Q: The target is a DUF2384 domain-containing protein from Tunicatimonas, possibly a single domain of it: MNKTALPFDTGPLSYLKNVLALSATDRKQVQSTLDLIPLSKTGLPIKALKHLQKKLQISNREMSELVGMSESTLQRRYRSNQRLSELESQTVLQLAELWSQGMAIFQEEADLRTWLRSEVTALGDQQPLALLATPLGRFHVQEVLLRLEWGIFS

The starting design is an 86-residue minibinder: SVLGELLEYLKGDPILRYLLRMFLAYDNSLLKEFREIVENAKSREEAEREIKRALKEVSEKKMKKKIDEKDLDKLVKAIAEFFASR

Predicted starting complex, target first:
Amino acid sequence: MNKTALPFDTGPLSYLKNVLALSATDRKQVQSTLDLIPLSKTGLPIKALKHLQKKLQISNREMSELVGMSESTLQRRYRSNQRLSELESQTVLQLAELWSQGMAIFQEEADLRTWLRSEVTALGDQQPLALLATPLGRFHVQEVLLRLEWGIFS
Amino acid sequence: SVLGELLEYLKGDPILRYLLRMFLAYDNSLLKEFREIVENAKSREEAEREIKRALKEVSEKKMKKKIDEKDLDKLVKAIAEFFASR
Repeated sequence: MNKTALPFDTGPLSYLKNVLALSATDRKQVQSTLDLIPLSKTGLPIKALKHLQKKLQISNREMSELVGMSESTLQRRYRSNQRLSELESQTVLQLAELWSQGMAIFQEEADLRTWLRSEVTALGDQQPLALLATPLGRFHVQEVLLRLEWGIFS
Repeated sequence: SVLGELLEYLKGDPILRYLLRMFLAYDNSLLKEFREIVENAKSREEAEREIKRALKEVSEKKMKKKIDEKDLDKLVKAIAEFFASR
């Protein structure tokens, strides 16, 4: 079997580190997905949320739905220098992990963005983006991406 | 799994592996369809035409993306060969 097809190494984490605009210190400390747990407890800087929104190319309304804030709260957070709460950071990290998994499949950001807004048969013809607002929806979208990455369709 | 075996079959061509995953990201039922096409086809050429039609429907209606015709033809031939041998 060709082991170079799906190796676990630091390469897959680069998409996650980039989408969150992690500092040089944080990028150095994150060597596996388990290293995200301490990062969520400290709280992500607000710029991680803003950069994720920029990468997704979604409106403030759409982003507010994904992270469970009102649009006015989101705009206030973008003006503040306060770090995200632990719960908010966990949501953002899950979305960033999903972005990383999607980038491993699509390899171009534009293609991943198009897929997120497309009706997907494995999701009952729903748009992945519409499912990202809840933990259960995020789990199902990630499951589709993981099955594609590891070749688990029968 | 069928997908895992097909991806291994394509191990020498990262472009084809990438394209296969992209198509399946939109429509995972394609794998079952490919097997049925190859099982029912009267010739390899018929199987390839039907596989190509199914892929083009996804690319045109869902992806909204033009796929390089040479890459598409290579992928079609590889899928037909894979299911014919298995």

Where do they meet?

A: The target offers helical residues, including I105, F106, D111, W115, L148 and E149, and loop residues, including Q107, S118 to A122, and G151 to F153. The binder engages them with its N-terminus, helix 2, N28, K62 and K65. All structures and binding effects here are computed predictions, with no experimental measurement behind them.

Q: The first variant is Y26T. Binder Y26, in helix 2, rests against target W115 and S118, and its backbone hydrogen-bonds to T121. What happens?

A: The substitution is predicted to be strongly deleterious, and the complex cannot be modelled reliably. Threonine is short and β-branched, so it probably cannot replace the ring's broad surface.

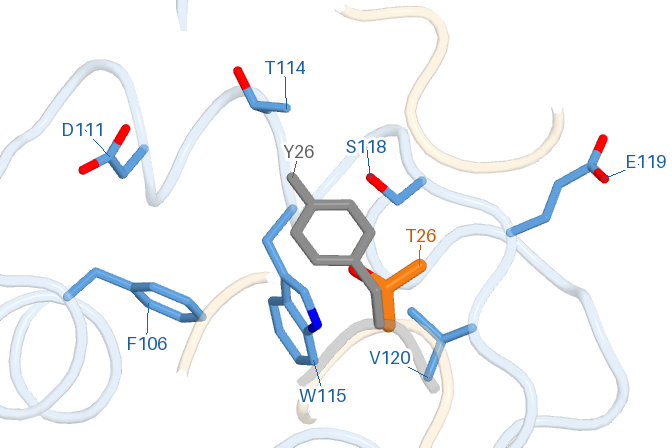
Y26T near target W115 and S118, with the old side chain gray, the new one orange and target residues blue, as in all close-ups. These views use one predicted model apiece and draw its polar contacts as dashes; the discussion ignores those that don't recur across predictions.

Q: What about N28D, in binder helix 3, where asparagine touches target A122 and F153?

A: Predicted affinity increases, and this variant becomes the parent. Aspartate keeps A122 but loses F153 in this model. Its charge might suit nearby target R147, though no salt bridge appears.

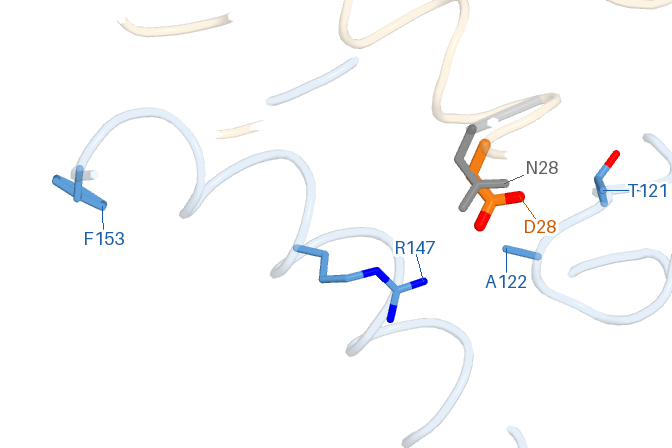
N28D with target A122, R147 and F153.

Q: Binder L7, in helix 1, only grazes target L148 and G151. How does L7E fare?

A: It ranks worse than the parent. Glutamate brushes L148 alone, although binder Y26 gains a hydrogen bond to the W115 backbone. A charge may be unwelcome beside this nonpolar patch.

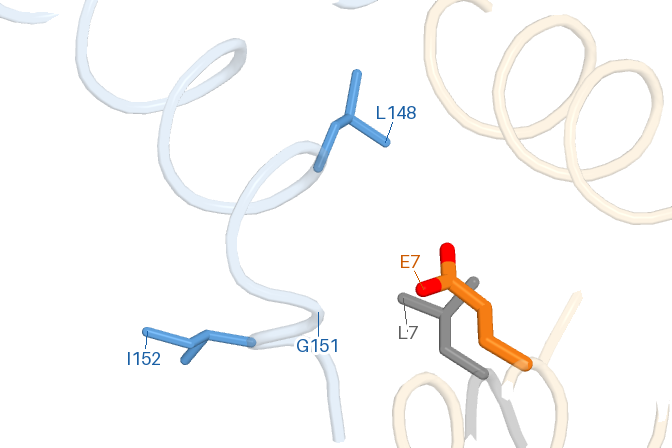
L7E with target L148, G151 and I152.

Q: And L24M, in helix 2, where the binder's leucine has marginal contact with target L148?

A: It is predicted to be deleterious. Methionine makes the same faint contact, while binder R21 loses target I105. The effect may be indirect, through the positioning of neighbouring side chains.

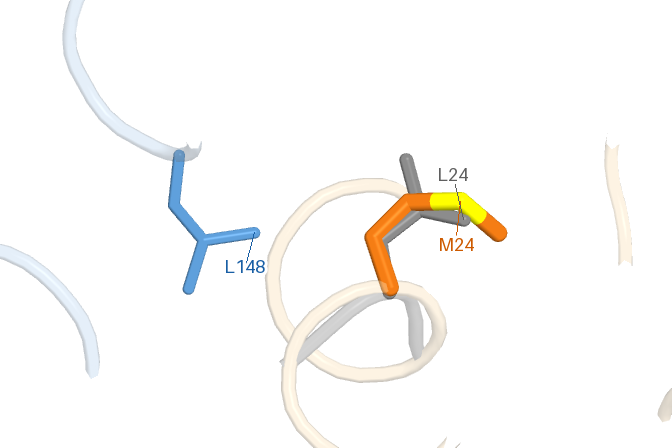
L24M beside target L148.

Q: Binder R21, also in helix 2, lies against target I105 and hydrogen-bonds to the L148 backbone. What does R21F do?

A: It ranks far worse, and no dependable binding arrangement emerges. Phenylalanine cannot donate that hydrogen bond, and its rigid ring may fit poorly where a flexible chain lay.

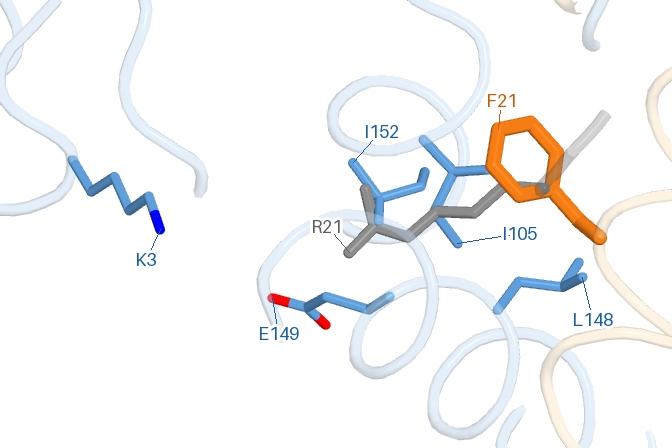
R21F with target I105, L148, E149 and I152.

Q: Y26M replaces the binder ring that meets target W115 and S118. What is the result?

A: Predicted affinity decreases sharply. Yet methionine keeps those contacts and the backbone bonds to T121, and binder Y18 gains a hydrogen bond to target D111. The contacts don't explain the drop, but together with Y26T it suggests that the aromatic ring matters.

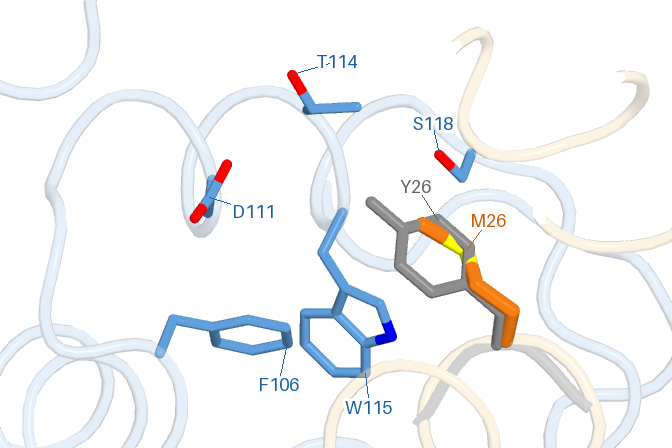
Y26M with target F106, W115 and S118.

Q: Binder P14, in helix 2, has no persistent contact with the target. Does P14S change anything?

A: It is predicted to be beneficial and is carried forward alongside N28D. Serine makes no lasting contact either. It might let the helix settle more favourably, but that is conjecture.

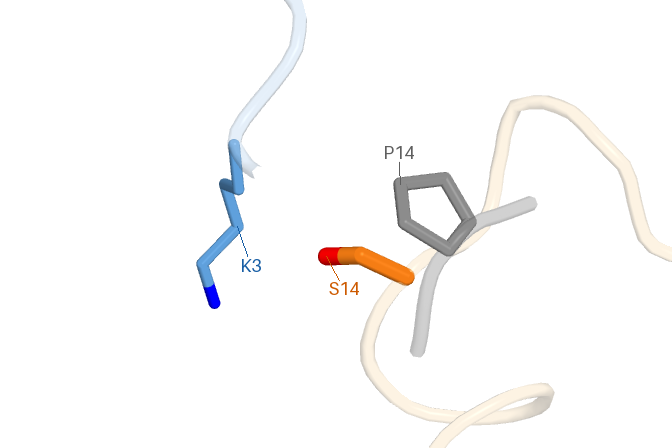
P14S with target K3.

Q: In this parent, binder R21 touches target I105, L148 and E149, hydrogen-bonding to the backbones of the latter two. How about R21E?

A: It is predicted to be severely damaging. Glutamate touches only I152. Binder S1 and L3 lose target G151, which L7 now meets. A carboxylate cannot donate hydrogen bonds to backbone carbonyls, and it may also repel E149.

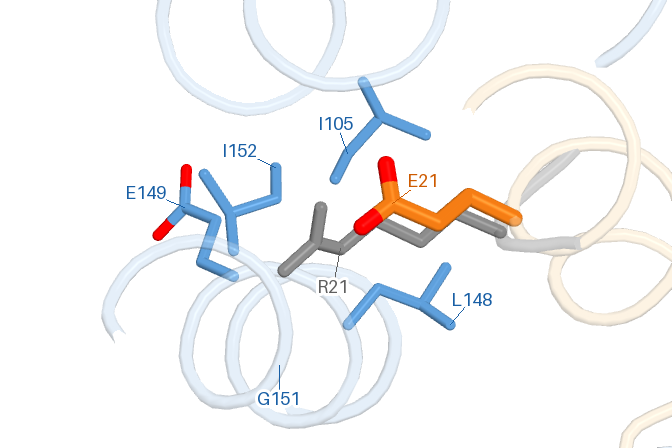
R21E with target I105, L148, E149 and I152.

Q: R21V puts a small hydrophobic residue in place of that same arginine. How does it rank?

A: Worse than the parent. Valine also contacts only target I152, and binder S1 loses its bond to G151 as L7 moves against that glycine. Valine seems to lack both the reach and the donors needed here.

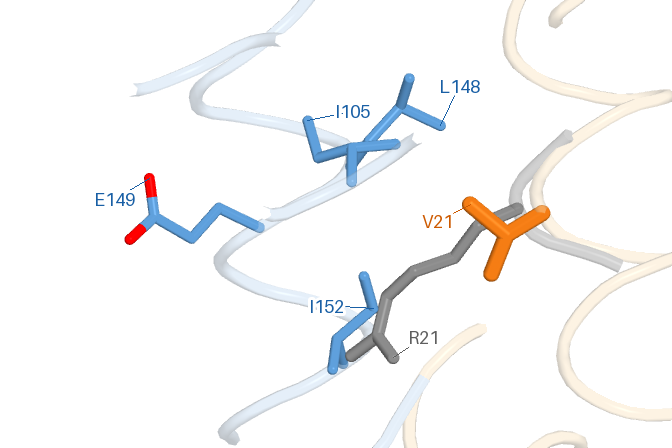
R21V with target L148, E149 and I152.

Q: Binder A25, in helix 2, nestles against target F106 and W115, with a backbone hydrogen bond to W115. What does A25I bring?

A: A large decrease in predicted affinity. Isoleucine keeps those interactions and adds I105 and L148, but binder R21 loses I105 and its bond to E149. The extra bulk probably crowds the arginine, so more contact need not mean a better fit.

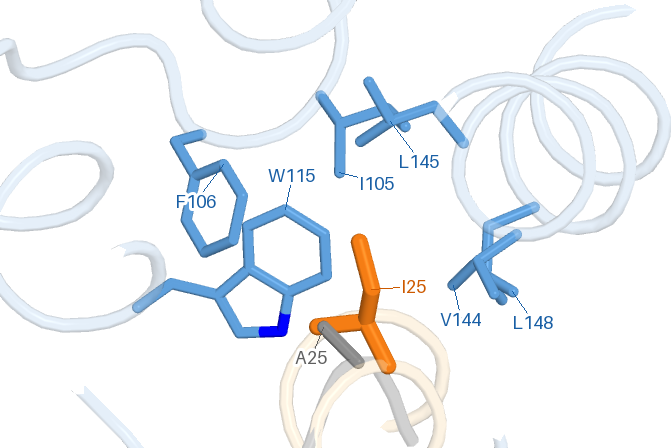
A25I with target I105, F106, W115 and L148.

Q: What about R21L, where the arginine spans target I105, L148 and E149?

A: It is predicted to be deleterious. Leucine touches L148 and I152 without the hydrogen bonds. Every replacement tried here lacks arginine's donors, which suggests that hydrophobic contact cannot make up for them.

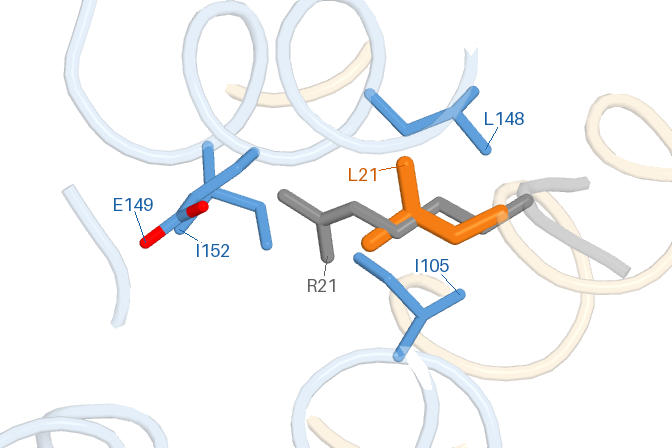
R21L with target I105, L148, E149 and I152.

Q: Binder L3, in helix 1, sits against target G151. How does L3R compare?

A: It ranks much worse. Arginine finds no stable partner, binder S1 loses its bond to G151, and R21 loses I105 and its bond to E149. Leucine likely holds the N-terminus against the target's tail in a way a charged chain cannot.

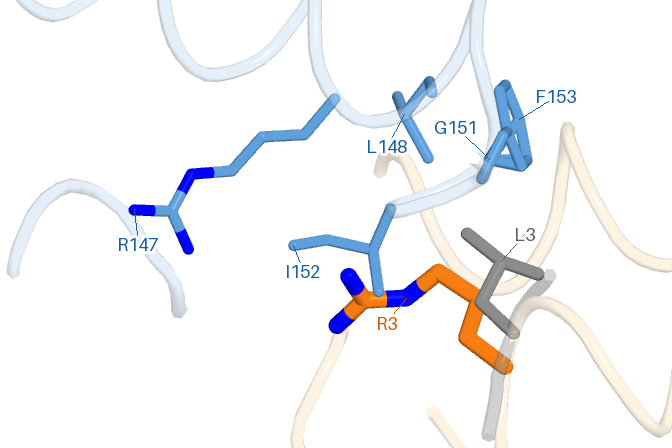
L3R with target R147, L148, G151 and F153.

Q: Binder Y18, in helix 2, contacts target F106 and Q107 and hydrogen-bonds to the F106 backbone. What follows from Y18R?

A: It is predicted to be advantageous and joins the parent. Arginine retains only Q107. Elsewhere, binder M22 gains target D111 and Y26 bonds to the W115 backbone, while D27 loosens against T121. Helix 2 may seat better, or the positive charge may suit acidic D111, though no salt bridge forms between them.

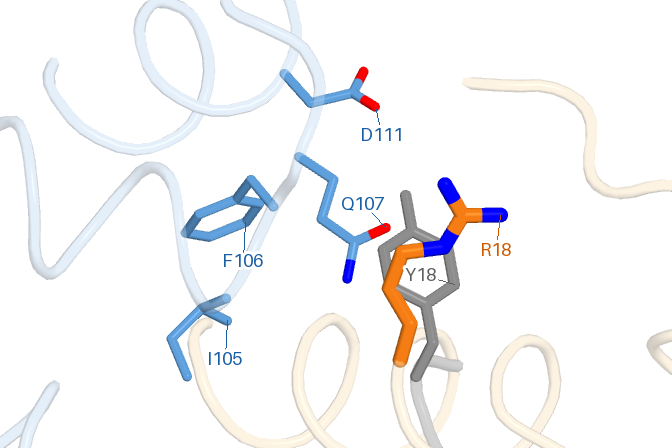
Y18R with target F106, Q107 and D111.

Q: Binder D28 now touches both A122 and F153 on the target. What does D28E do?

A: It is predicted to be neutral, so the parent keeps aspartate. Glutamate makes the same contacts, suggesting that either length of acidic side chain fits.

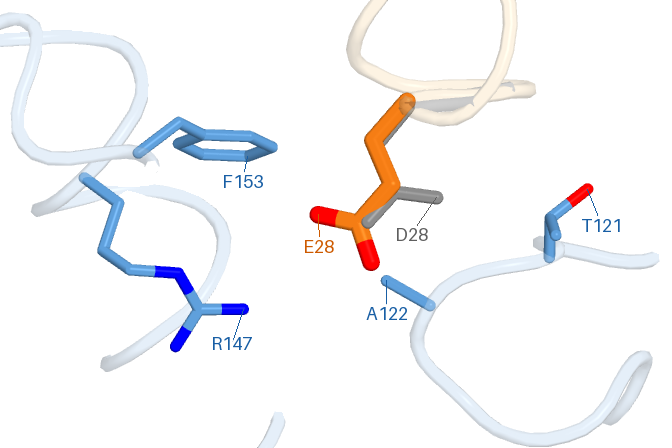
D28E with target A122, R147 and F153.

Q: And D27P, in the binder loop after helix 2, where aspartate just brushes target T121?

A: Predicted affinity decreases steeply. Proline brushes T121 too, and binder D28 now meets it. However, Y26 loses its bond to the W115 backbone and one to T121, and L3 loses L148. Proline's constrained backbone probably distorts the turn that positions Y26.

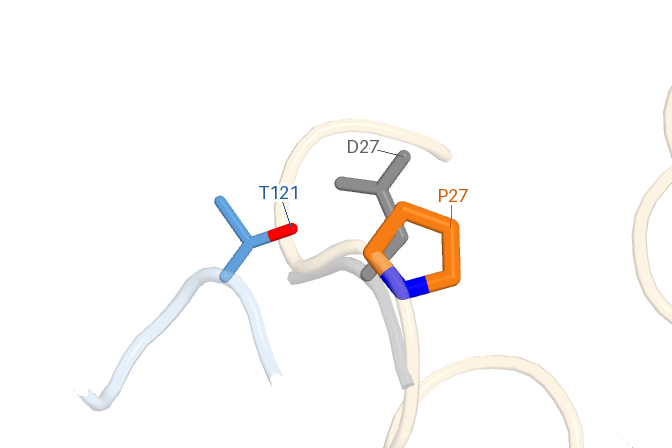
D27P beside target T121.

Q: Binder K65, in a loop, forms a salt bridge with target D111. How does K65Y do?

A: It ranks worse. Tyrosine lies against D111 and T114, but the salt bridge is gone, as is binder Y26's bond to the W115 backbone. The added surface apparently does not repay the lost charge pair.

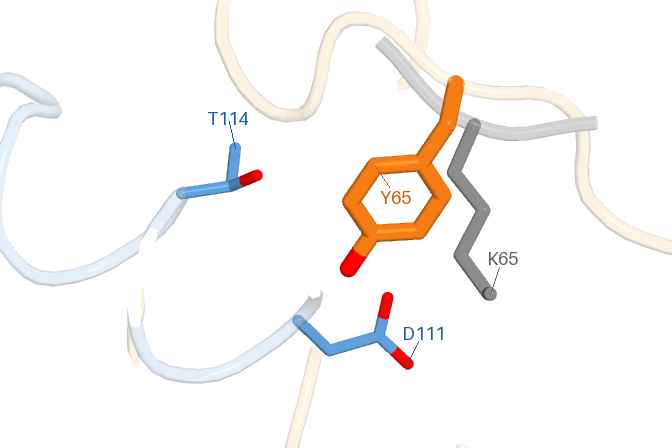
K65Y with target D111 and T114.

Q: Which design is best overall?

A: The one carrying P14S, Y18R and N28D. It ranks far better than the start, and its interface is predicted with confidence. Its sequence is: SVLGELLEYLKGDSILRRLLRMFLAYDDSLLKEFREIVENAKSREEAEREIKRALKEVSEKKMKKKIDEKDLDKLVKAIAEFFASR

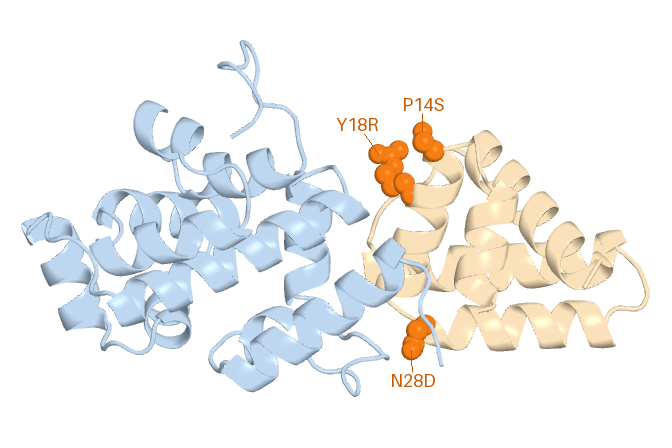
The final complex, target pale blue and binder pale orange, with side chains that differ from the start as orange spheres.

Q: What does this target want from a binder?

A: The predictions favor an interface centred on helix 2. Binder position 21 prefers arginine, reaching past target I105 to the L148 and E149 backbones. Position 25 prefers a small residue against F106 and W115, and position 26 prefers tyrosine beside W115 and S118, with its backbone bonded to T121.

Around that core, they favor binder leucines at 3, 7 and 24 near target L148 and G151, lysine at 65 opposite D111, and an acidic residue at 28 by A122. Arginine at 18 and serine at 14 also help, for less certain reasons.

They disfavor charge at binder positions 3 and 7, bulk at 25, proline at 27, shrinking the side chain at 26, and trading the polar interactions of R21 or K65 for hydrophobic contact.